Client: Which surface of the target, a PsbP C-terminal domain-containing protein from Bacteriovoracaceae, does the binder cover?

The target sequence: MNKLLMLFSLLLISCSSSEIDDGVYSKSTTVELNTKSLSKAPWSEVQNDGSDLALLNSKTKSYFLFNSACRKYESSNLNSLTASILSGISDLVYIEKANTTHQDREAMLIIAEGNIDGVSRFFQVLTTQKNNCIYDYALIANSKKNLELDAISFKKFINLIKLK

The starting 77-residue minibinder: DEELRRRLRRLRRRLEAMEEEVEREEEERKRLARRGEDPELLLPFERHRFALQFYKIIFRMFRDEVEDEDDERRRRS

A model of the two together, with the target as the first chain:
Amino acid sequence: MNKLLMLFSLLLISCSSSEIDDGVYSKSTTVELNTKSLSKAPWSEVQNDGSDLALLNSKTKSYFLFNSACRKYESSNLNSLTASILSGISDLVYIEKANTTHQDREAMLIIAEGNIDGVSRFFQVLTTQKNNCIYDYALIANSKKNLELDAISFKKFINLIKLK
Amino acid sequence: DEELRRRLRRLRRRLEAMEEEVEREEEERKRLARRGEDPELLLPFERHRFALQFYKIIFRMFRDEVEDEDDERRRRS
């Protein structure tokens, strides 16, 4: 009885939803996140709410965010990938919006500022794609000074997360 | 400060509205997939989901700023 029930339970788990293609983007399984090397002071890992990784700077209160989204036939271009990233931000001003290169792939770099209900925020976003996956790296800061202070660390954050 | 709390409440309501819209978009995306629609129509939904992550972080940052102001006032009183 117990062995048969245990075997039946294992079969049900292994046959469940993992084989259903419901058109949902999934997280990348090929990117290795070495959180130990990424989470060096003043940066520490914090709860992410649907991204792959979120880090907080204890001194500036800036955030780093890394996001992946994969599906079987992802072939969108950079303009489509980045068209609406900051659409909810009021009074948006692009300091920079430029094509660049990241790990031998075309990428879009956005540096911008704006507000939500009068609360000013400052952004850097790098977006690229590889092997049917979208990848986003973001820096979110509460002042232009903090955006600038954390920009060098952001470049290191981007370069430490290798896409495969 | 009452103005900061009003902004926090407004930002919370906007976040909740975005979460509801993402839920509706998720159901629409599943419906399109079941009908065999072009998978490239799914990109706008994914980008809206990513934008929601920005809003969640911005809300968290502002909530923490408001809470730090409240804690500082209590220490002074």

Consultant: The binder's second helix lies across several target strands and the short helix around L81, while its first helix reaches the target loop around D117. All structures and outcomes here are computed, not measured.

Client: The first candidate is L11A+I58Y+E65D. Binder L11 touches target I116, I58 sits against target I116, R121 and F123, and E65 pairs with target R121.

Consultant: Computed binding goes down sharply. Tyrosine hydrogen-bonds to the target backbone at I116 and V119 but leaves F123. The shorter alanine and aspartate lose their partners, so lost packing and charge pairing probably outweigh the new bonds.

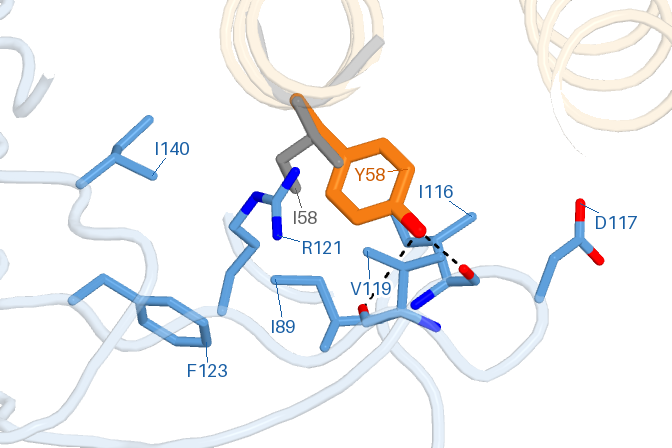
I58Y near target I116, V119, R121 and F123, with the old side chain gray, the new one orange and target residues blue. Only one of the repeated predictions is pictured each time, with dashes for its possible hydrogen bonds; only those that persist from model to model count as bonds in the text.

Client: What about R14E+F54Y+I57V+M61I? Binder R14 pairs with target D117, while F54, I57 and M61 cover the target's hydrophobic patch around Y63, F123 and I140.

Consultant: It comes out far behind in the prediction. No reliable placement emerges, so the contacts explain nothing. Glutamate facing D117, or a buried tyrosine hydroxyl, could be unfavorable.

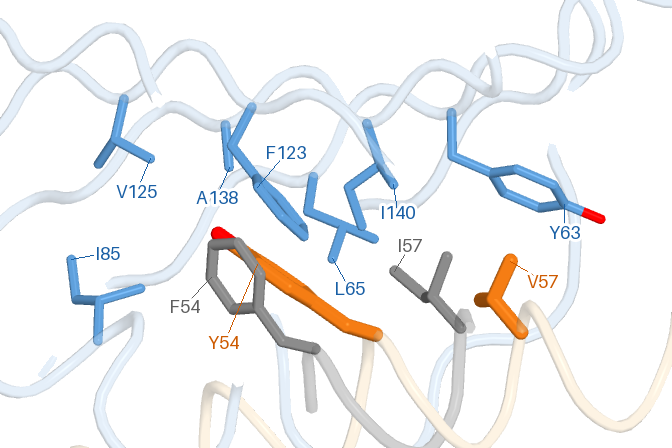
F54Y and I57V near target Y63, L65, F123 and I140.

Client: And L43Y+A51R+Y55L? Binder L43 rests on target S80 and L81, A51 grazes target S84 and I85, and Y55 touches target I116 and hydrogen-bonds to G88's backbone.

Consultant: This is expected to be a weaker binder. The pose shifts: tyrosine moves to target R71, arginine hydrogen-bonds to target S84 and S87, and leucine makes little contact. The added bulk may displace the helix.

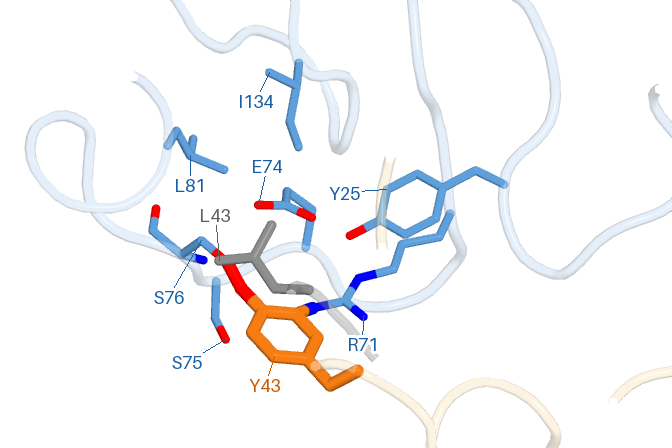
L43Y near target R71, S76 and L81.

Client: Next is R14N+L42V+Y55F+F62H. Binder R14 and Y55 have those same partners, L42 touches target G23 and R71, and F62 covers target V119.

Consultant: Computed binding goes down. Asparagine hydrogen-bonds to D117, valine loses contact, and phenylalanine lies against target G88, I89 and I116. Histidine still meets V119 but may be too polar for it, though no edit is isolated.

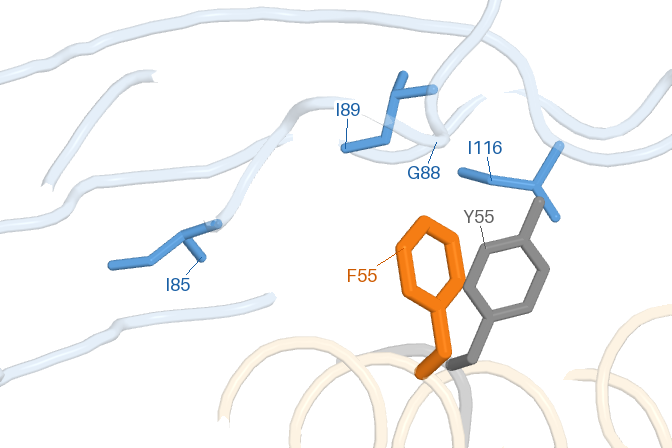
Y55F near target G88, I89 and I116.

Client: How does R10N+R29V+I57M fare? Binder R10 pairs with target D117, R29 skims target D22 to V24, and I57 touches target Y63, L65 and I140.

Consultant: It comes out ahead of the start in the prediction and becomes the running best. Methionine keeps isoleucine's partners, while asparagine and valine make only glancing contact. Elsewhere, binder R7 reaches target G118 and E46 hydrogen-bonds to target N67. Subtle reseating may help, but the cause is unclear.

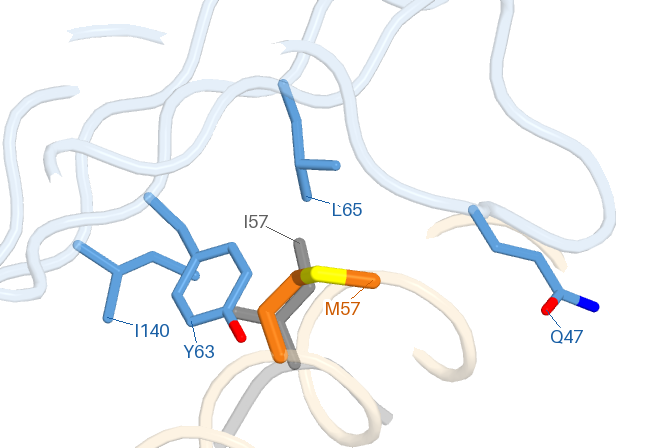
I57M near target Y63, L65 and I140.

Client: From there, F54I+Y55F+M57V+F59Y? Binder F54 touches target I85, L86, F123, A138 and I140, Y55 now rests on target I116, M57 sits as described, and F59 has no steady partner.

Consultant: Computed binding goes up, and these edits join the running best. Isoleucine retains L86, F123 and I140, phenylalanine adds target G88, valine keeps methionine's partners, and tyrosine stays free. Binder L11 also gains target V119. Smaller hydrophobic side chains may let the helices settle better. Both F55 and V57 appeared in losing candidates, a warning against judging an edit by its companions.

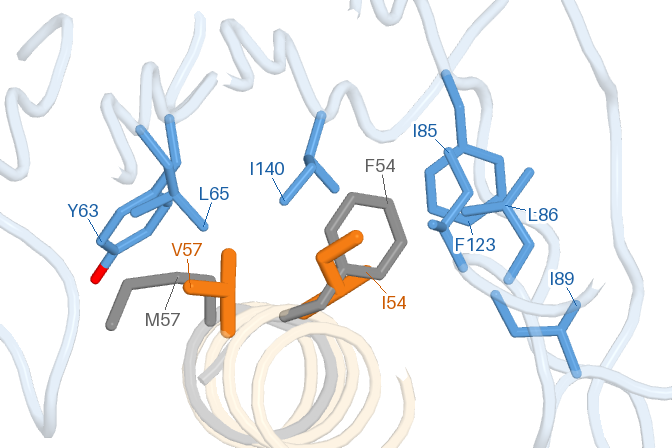
F54I and M57V near target Y63, L65, L86, F123 and I140.

Client: Consider P39K+L42V+Q53V. Binder P39 brushes target R71, L42 touches target G23 and R71, and Q53 hydrogen-bonds to target G50's backbone.

Consultant: The prediction is about level, so the running best stays. Lysine finds no partner, V42 keeps R71, and V53 touches G50 without the hydrogen bond. These positions seem tolerant.

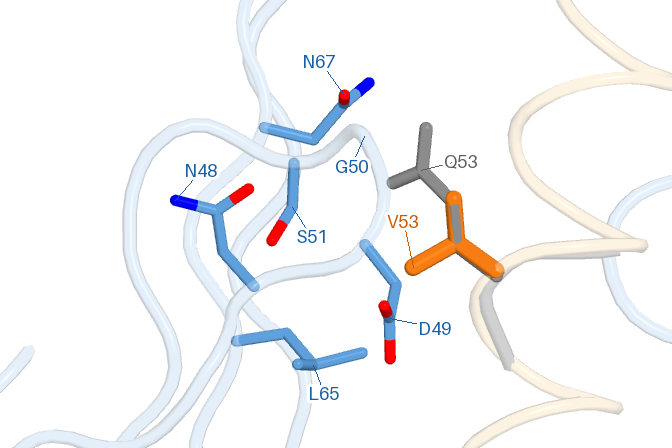
Q53V near target D49, G50 and S51.

Client: What happens with V29R+L43V+I54V+E65P? Binder V29 touches target G23, L43 target S80 and L81, and I54 target L86, F123 and I140. Binder E65 bonds with target R121 and N142.

Consultant: A weaker binder is expected. Arginine hydrogen-bonds to target D22's backbone and V43 moves to target S76, but V54 keeps only F123 and proline loses both partners. An underfilled patch and the missing salt bridge are plausible causes.

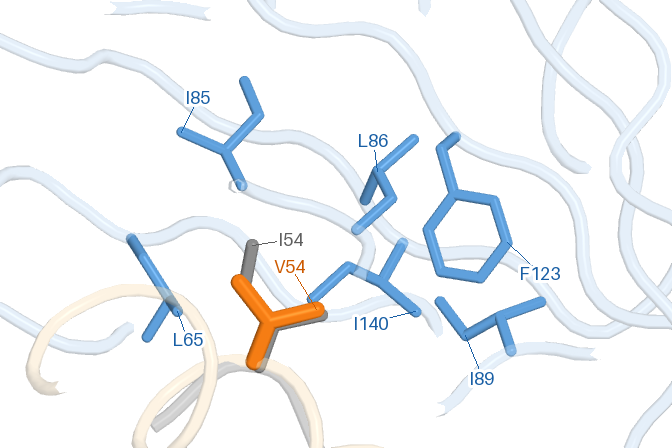
I54V near target L86, F123 and I140.

Client: Then R14N+R49K+L52A? Binder R14 now hydrogen-bonds to target G88 and S90 and touches I116, R49 grazes target Y25, and L52 has no steady contact.

Consultant: Computed binding holds roughly steady. Asparagine only brushes I116, and the other two touch nothing consistently. The arginine's hydrogen bonds appear dispensable, perhaps because water can replace them.

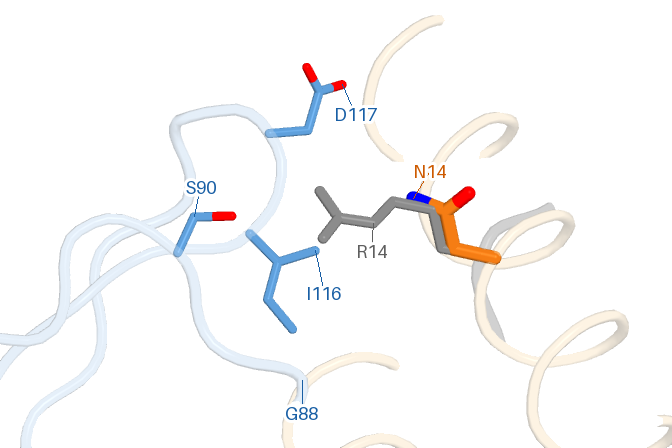
R14N near target G88, S90 and I116.

Client: How about K30R+L42T+L43W+R47Y? Binder K30 skims target D22, L42 touches target G23 and R71, and L43 target S80 and L81. Binder R47 pairs with target D136, hydrogen-bonds to L81's backbone and touches I85.

Consultant: In the prediction it falls far behind. R30 pairs with D22, threonine hardly reaches R71, and tryptophan meets target L81 and I134. Tyrosine touches only target S84. Losing arginine's charge pairing and backbone bond probably costs more than those gains repay.

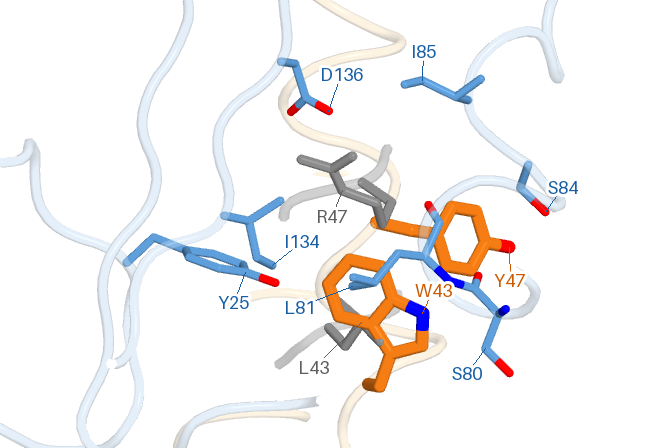
R47Y and L43W near target L81, S84, I134 and D136.

Client: And R14N+P39K+Q53V? Binder R14 bonds to target G88 and S90, P39 brushes target R71, and Q53 bonds to target G50.

Consultant: Predicted binding is essentially unchanged. Asparagine loses contact, lysine grazes R71, and valine rests on G50. Again, these hydrogen bonds seem to add little.

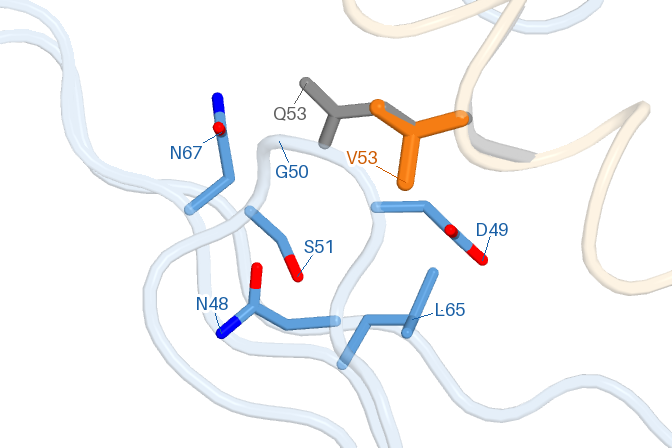
Q53V beside target D49, G50 and N67.

Client: What of R47Y+R49G+E65K? Binder R47 holds target L81, I85 and D136, R49 skims target Y25, and E65 bonds with target R121 and N142.

Consultant: A much weaker binder is expected. Tyrosine again touches only target S84, and glycine and lysine have no steady partners. Both positions 47 and 65 lose their salt bridges, and glycine may loosen the helix. R47Y now features in two large losses, though never alone.

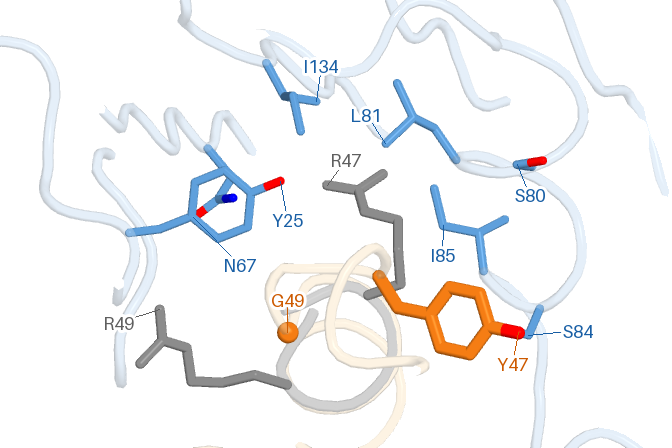
R47Y and R49G near target Y25, L81, S84 and I85.

Client: Take R7Y+M18L+R60Y+M61D. Binder R7 contacts target G118 and V119, M18 grazes target S87, and R60 pairs with target D49. Binder M61 nestles among target Y63, R121, I140, A141 and N142.

Consultant: Computed binding drops steeply. Aspartate pairs with R121 and keeps Y63 but abandons the rest, while the other new residues make little or no contact. A short, charged side chain probably suits methionine's hydrophobic site poorly, and the D49 salt bridge goes too.

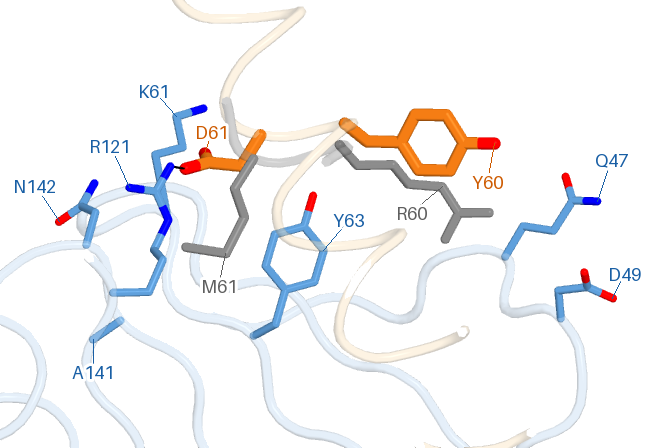
M61D and R60Y near target D49, Y63, R121 and N142.

Client: What does L11M+A51P+F62L do? Binder L11 touches target I116 and V119, A51 target I85, and F62 target V119.

Consultant: It comes out well behind in the prediction. All three keep their partners, so those contacts don't explain it. Proline lacks the backbone hydrogen a helix needs and may distort this one, though losing the aromatic ring could also matter.

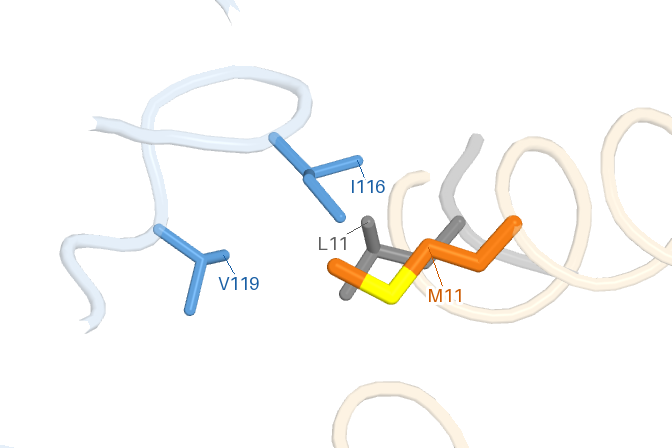
L11M near target I116 and V119.

Client: And L11M+L43I+A51S? Binder L11 and A51 sit as before, and L43 rests on target S80 and L81.

Consultant: It draws about even in the prediction, leaving the running best in place. Methionine and serine keep their partners, while isoleucine shifts to target E74 and S76. L11M looks tolerated, which points to A51P or F62L for the previous loss.

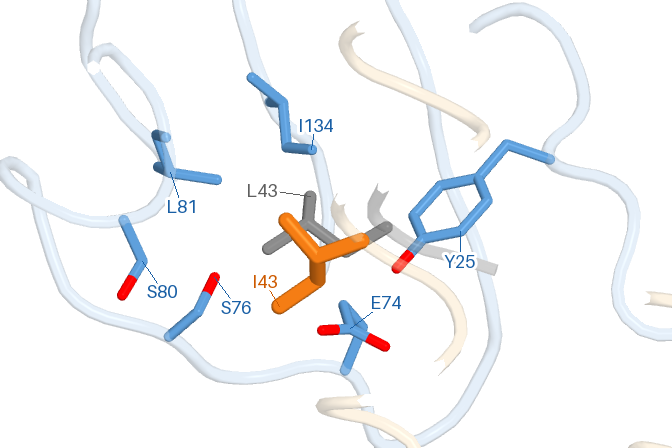
L43I near target E74, S76, S80 and L81.

Client: Which design is best overall?

Consultant: The sixth candidate, carrying R10N+R29V+F54I+Y55F+I57V+F59Y relative to the start. It is expected to be a much stronger binder, and its modelled interface is confident.

Its sequence: DEELRRRLRNLRRRLEAMEEEVEREEEEVKRLARRGEDPELLLPFERHRFALQIFKVIYRMFRDEVEDEDDERRRRS

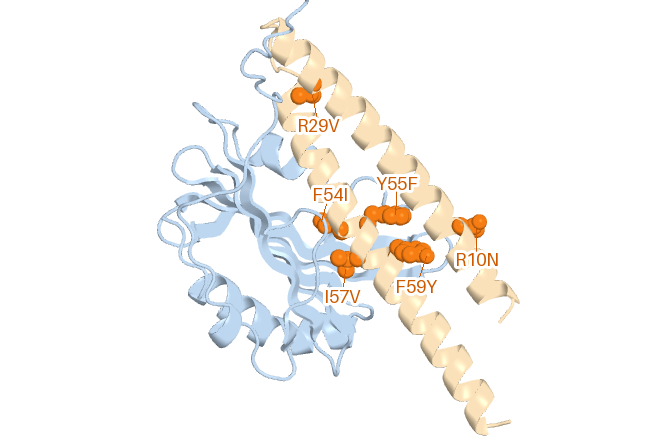
The final complex, with the target pale blue, the binder pale orange and side chains that differ from the start as orange spheres.

Client: So what does this target want from a binder?

Consultant: The predictions favor an unbroken second helix with a hydrophobic face: binder F50, I54, V57, I58 and M61 over the target patch spanning Y63, I85, F123 and I140. Binder L11, F55 and F62 add hydrophobic cover around target I116 and V119. Around that core, they favor arginine at 47 for target D136, glutamate at 65 for target R121, and perhaps arginine at 60 for target D49. Binder positions 14, 39 and 53 look flexible.

The edits came in groups, so the cautions are inferences: avoid proline within the helix, bulk at 43 and 51, polar groups at 54, 58 and 61, shrinking 54 to valine, and giving up the charge pairs at 47 and 65.